# Tuning a minibinder against a PemK/MazF family toxin

The target was a toxin of the PemK/MazF family, from a type II toxin-antitoxin system. Its binding site combined hydrophobic helix and strand surfaces with charged loops.

Target sequence: MTSLSAGDVVWADFDPIRGSEQGGVRPAIVLTALEFHQVSAKAVVCPVTRNPGLWPTKIRLPETMKTQGFVLADQIRTLHRSERGFRFIEHAPDEVLADVRAIVGSILGISG

Starting minibinder, 64 residues: GESIAERAFRNLLETQKDLQEDLNEIISKNPGDKELIERAKSAFLAFAEEFSEEAKRYLEKRLS

The predicted pose of the binder on its target:
Amino acid sequence: MTSLSAGDVVWADFDPIRGSEQGGVRPAIVLTALEFHQVSAKAVVCPVTRNPGLWPTKIRLPETMKTQGFVLADQIRTLHRSERGFRFIEHAPDEVLADVRAIVGSILGISG
Amino acid sequence: GESIAERAFRNLLETQKDLQEDLNEIISKNPGDKELIERAKSAFLAFAEEFSEEAKRYLEKRLS
């Protein structure tokens, strides 16, 4: 049984990567809800980086969080929680999750 | 090369495909467990709806 919920920030292993995406063990924000995690071993996440470079879809994490850096909404992935070594860090403010969902949804709407 | 927009779209499509395969696997591994199948379908639909509602609010905010 897992207690992870949407908006939680976890350590996760992103290797192997797809193309120019972020790799390695790094923080990630969880987009899937607790109910999803009770039926699936997976989670949908977006990675966090301290060095965003020229990523235009980055969302800066507020300074009040333990996790520092930028959420890369365009690098959304589905990861197996146990195989990727998920380890809880903190729960992000609701506004962070809402911003990530809005950017992801905007990409969907443009593609449309 | 692949643009940022193209990469984002590909990642979203791959996420949708992964989620559909995950749901299909849950159903195939738990035949006859109607409660689990219903819970799984509900959880996957609720997740998909979060993005639809957020996209709508985002566009409305930008256009107002």

The binder's first helix ran past target D74, I107, V44 and T78, while its second lay against target V39, F36, L31 and R101. Each variant was built on the best design so far, called the baseline, and compared with it. All structures and outcomes came from computational prediction rather than measurement.

1. When I4V, R7E and A40F were introduced, the predicted verdict for binding was severe impairment. In the baseline, binder I4 had rested on target P56, R7 had formed a salt bridge with target D74, and A40 had sat against target V39. The variant could not be placed reliably. Charge repulsion at position 7 and crowding at 40 were both plausible causes.

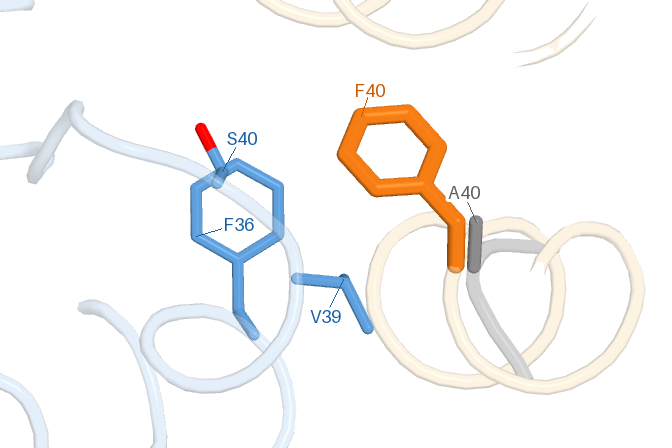
Binder change A40F beside target F36, V39 and S40, with the old side chain in gray, the new one in orange and target residues in blue. Only one of the repeated predictions is pictured each time, with dashes for its possible hydrogen bonds; some don't hold up in repeat predictions, and the text doesn't count them.

2. Predicted affinity after I26V, F47W and A55Q stood far below the baseline's. Binder I26 had grazed target V39 and S40, F47 had nestled among target L31, T32 and V44, and A55 had lain against target G105. No dependable bound arrangement emerged, and the loss could not be assigned to any one change.

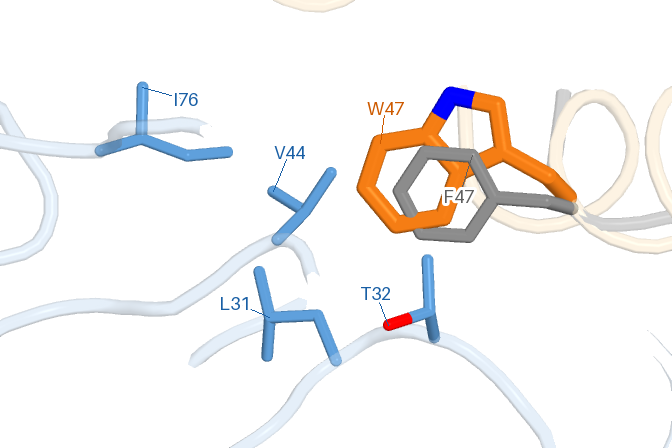
Binder change F47W with target L31, T32, V44 and I76.

3. The computed consequence of T15Y for complex formation was a large loss. The binder's compact threonine had leaned on target V44, whereas the tyrosine version found no convincing position on the toxin. An aromatic ring probably needed more room than this spot offered.

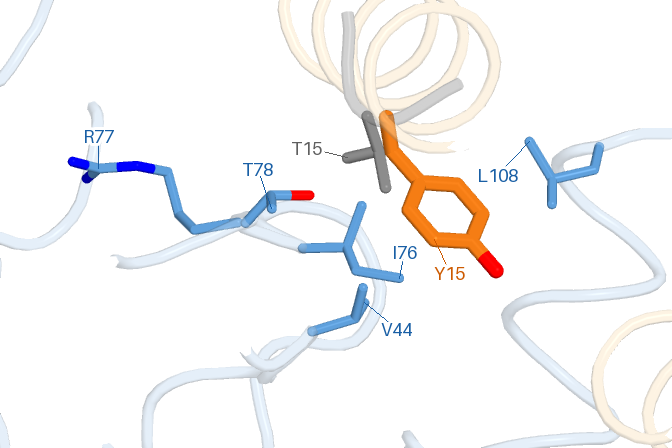
Binder change T15Y with target V44, I76, R77, T78 and L108.

4. Upon R39T, the complex was predicted to form less readily. Threonine still touched target V39, as arginine had, and binder R7 added a contact with target W55. The contacts did not explain the decline, though threonine is generally less comfortable than arginine in a helix.

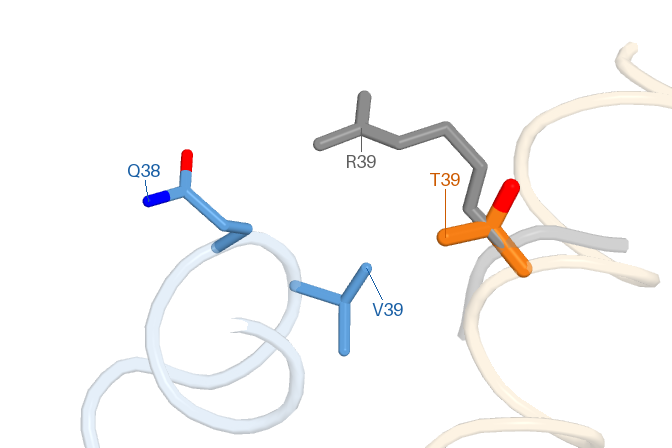
Binder change R39T beside target Q38 and V39.

5. With I26V, A55T and Y58W introduced, binding was expected to suffer. Binder position 26 stayed at the fringe of target V39, position 55 exchanged target G105 for L108, and W58 had no steady partner where tyrosine had met target A102. Rearranged packing along the binder's third helix may have contributed, but the changes were not separated.

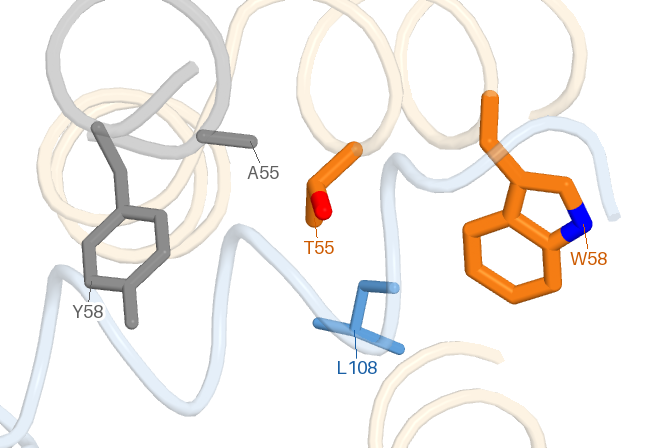
Binder changes Y58W and A55T near target L108, with the old binder laid onto the new pose.

6. Modelled affinity after L19G fell far below that of the baseline. The binder's leucine had spanned target F36 and V44, and without it the complex could not be modelled with confidence. Glycine likely cost both hydrophobic packing and stability in the first helix.

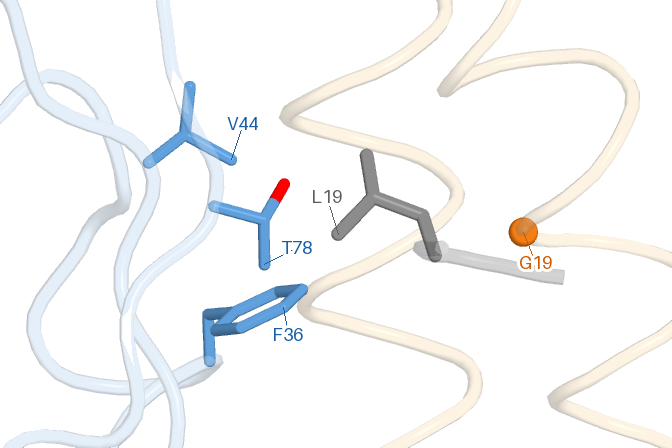
Binder change L19G near target F36, V44 and T78, with the variant laid onto the earlier pose.

7. R7H, A40L and F47Y together brought a large predicted loss in complex formation. The original residues had supplied, respectively, the salt bridge to target D74, packing against target V39, and a ring against target L31, T32 and V44. With no trustworthy pose to inspect, a lost charge pair, extra bulk and a buried hydroxyl all remained possible explanations.

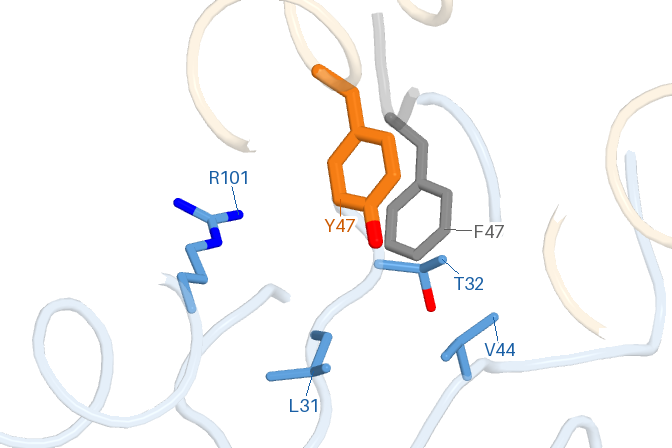
Binder change F47Y with target L31, T32, V44 and R101.

8. Upon A5F, E14Q and E50Q, the modelled complex formed more readily, and this variant became the baseline. Binder F5 reached target I110, where alanine had made no steady contact. Binder Q14 gave up a salt bridge and only brushed target R18, while Q50 lost its salt bridge to target R101 but stayed against it. The new hydrophobic contact may have helped, although the gain belonged to the three changes as a group.

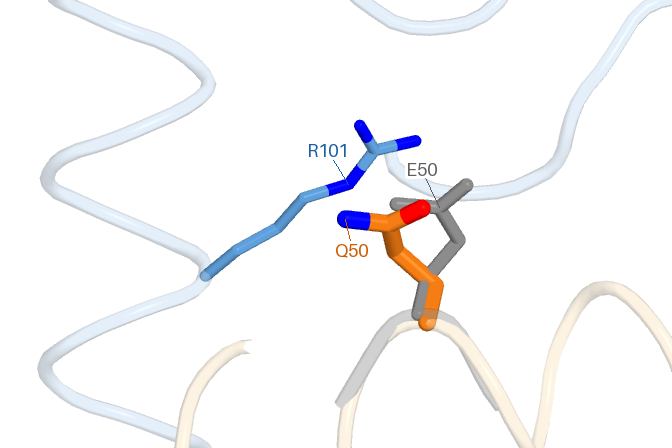
Binder change E50Q beside target R101.

9. When T15E was introduced, the computed verdict was greatly impaired binding. In place of threonine's contact with target V44, glutamate formed a salt bridge with target R18, pressed against target I76 and R77, and hydrogen-bonded to target T78. Binder D18 meanwhile lost its packing on that threonine. The new bonds apparently did not repay the cost of fitting a longer, charged side chain here.

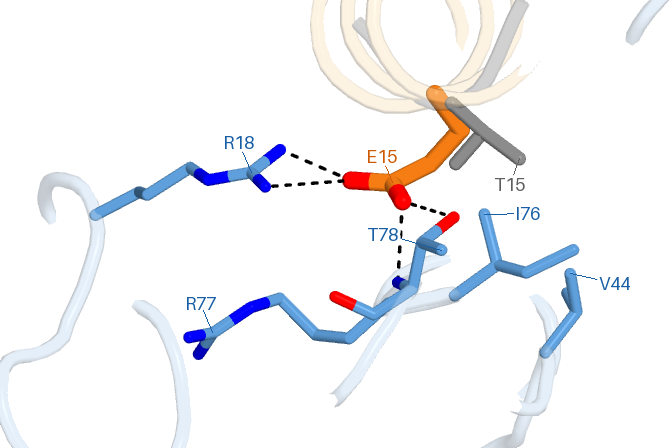
Binder change T15E with target R18, V44, I76, R77 and T78.

10. Predicted affinity after L12A stood about level with the baseline's, and the change was not kept. Leucine had touched target I76, I107 and L108, but alanine reached only L108. New contacts from binder F5, Q16 and F51 to target P56, L108 and G105, respectively, may have compensated.

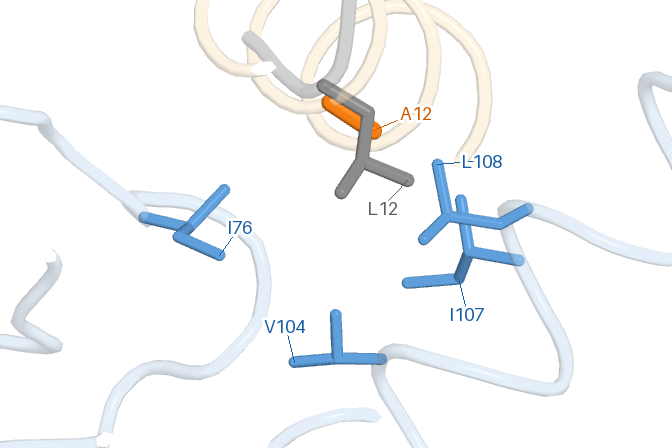
Binder change L12A with target I76, V104, I107 and L108.

11. The expected consequence of F5I, I26Y and L36E was a loss in complex formation. Binder position 5 loosened its hold on target I110, position 26 moved from target S40 to V39, and E36 only skimmed the valine that leucine had covered. The whole binder shifted, gaining some hydrophobic contacts but losing others, along with its R7 salt bridge to target D74. Glutamate seemed a poor partner for valine, though it was not tested alone.

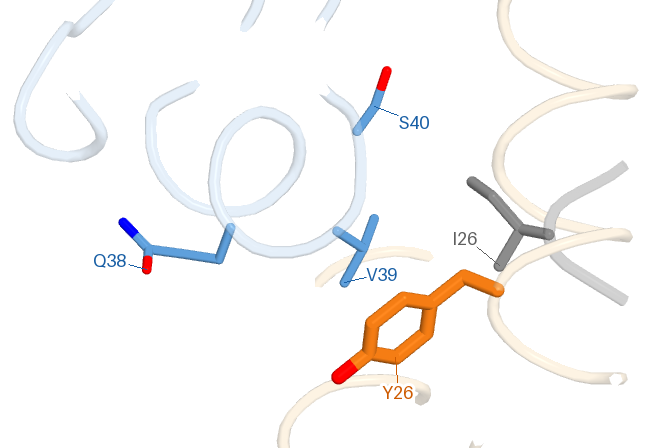
Binder change I26Y beside target Q38, V39 and S40.

12. Upon R10K, A43V and F51I, the complex was computed to form less readily. Binder position 10 lost a marginal contact with target E21, and position 43 stayed against target E35 and F36. Binder I51 kept target R101 and V104 but missed L31 and L108, which phenylalanine had reached. That smaller footprint was a plausible, unproven cause.

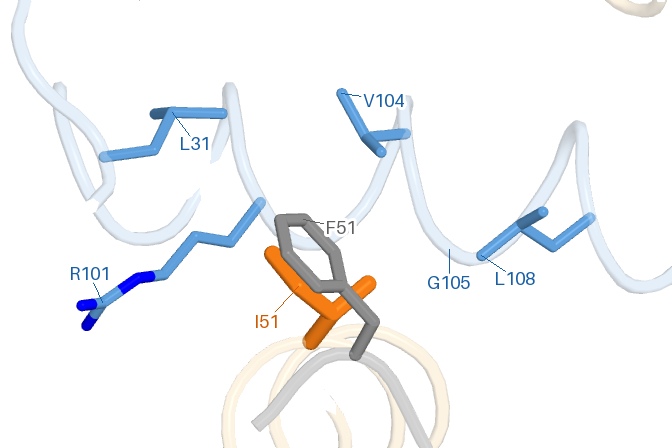
Binder change F51I with target L31, R101, V104, G105 and L108.

13. With T15W introduced, predicted binding was severely impaired. Tryptophan retained target V44 and added I76, and binder D22 gained a salt bridge with target K42. However, binder D18, L19 and A43 lost their packing against target T78, V44 and F36, respectively. As with tyrosine and glutamate, the larger side chain seemed to fit poorly.

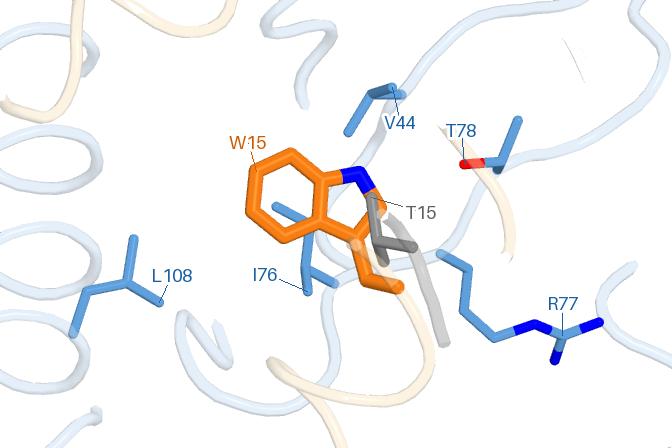
Binder change T15W with target V44, I76, R77, T78 and L108.

14. Computed affinity after A40I stood far below the baseline's. The binder's alanine had tucked against target V39, and isoleucine left no reliable bound structure. This single change suggested a tight space, consistent with the earlier combinations containing A40F and A40L.

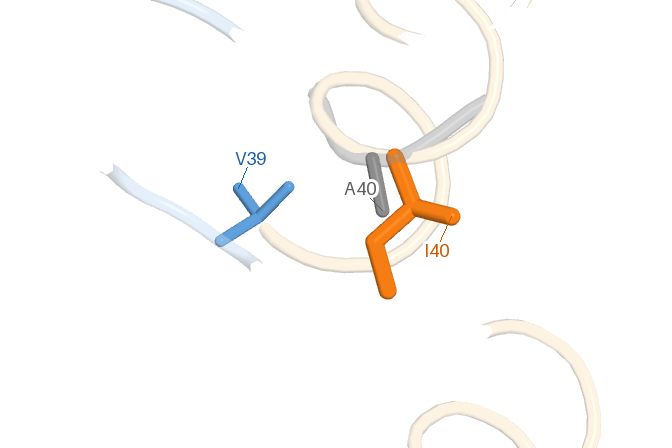
Binder change A40I beside target V39.

15. F47W alone made essentially no difference to predicted complex formation and was not carried forward. Tryptophan kept phenylalanine's contacts with target L31, T32 and V44 and added I76. Elsewhere, gains around target V104 and L108 may have offset losses at target S40, E35 and L31. This change was therefore unlikely to explain variant 2 by itself.

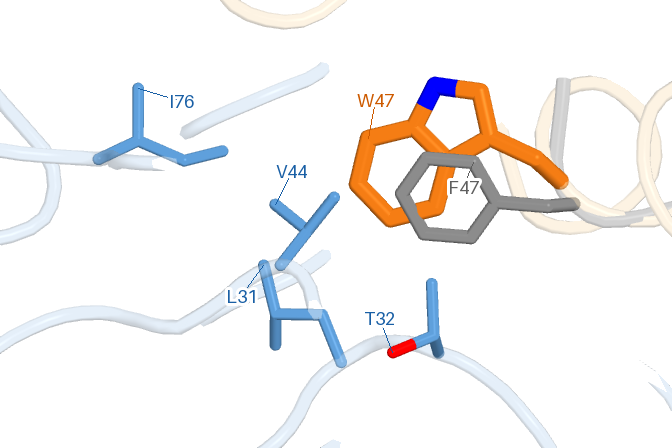
Binder change F47W among target L31, T32, V44 and I76.

16. Upon Q16F, the complex was predicted to form far more readily, giving a new baseline. Neither residue at this position in the first helix touched the target steadily. Binder F9 gained target L108, L12 exchanged target I107 for V104, and D18 gained a hydrogen bond to target T78, while binder L19 and I26 lost target V44 and S40, respectively. No direct contact explained the gain, but the ring may have improved packing within the binder.

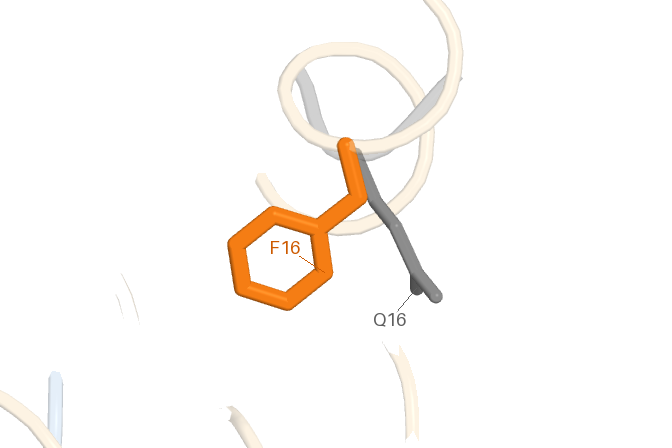
Binder change Q16F, with no target residue close enough to be drawn.

The best design was variant 16, which carried A5F, E14Q, Q16F and E50Q. It had a confidently modelled interface and was predicted to bind far better than the starting design.

Final sequence: GESIFERAFRNLLQTFKDLQEDLNEIISKNPGDKELIERAKSAFLAFAEQFSEEAKRYLEKRLS

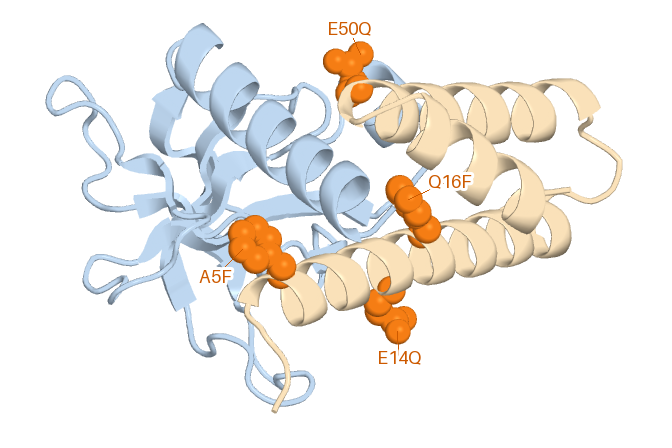
The final complex, with the target in pale blue, the binder in pale orange and the side chains changed from the start as orange spheres.

Against this toxin, the predictions favored a broad hydrophobic face with a few polar anchors. Binder I4, F5, A8 and F9 covered the region around target P56, I107 and I110. Binder L19 and F44 met target F36, L36 met target V39, and F47 and F51 together covered target L31, V44 and V104. Binder R7 and D22 paired with target D74 and K42, while binder N11, D18, R39 and Q50 hydrogen-bonded to target D74, T78, Q38 and R101, respectively.

The predictions also favored small side chains at binder T15 and A40, leucine over glycine at 19, arginine over threonine at 39, and phenylalanine at 16, outside the direct interface. Alanine at 12 and tryptophan at 47 were tolerated, and the salt bridges from 14 and 50 were dispensable alongside F5. The clearest things to avoid were enlarging positions 15 or 40 and stripping the side chain from 19.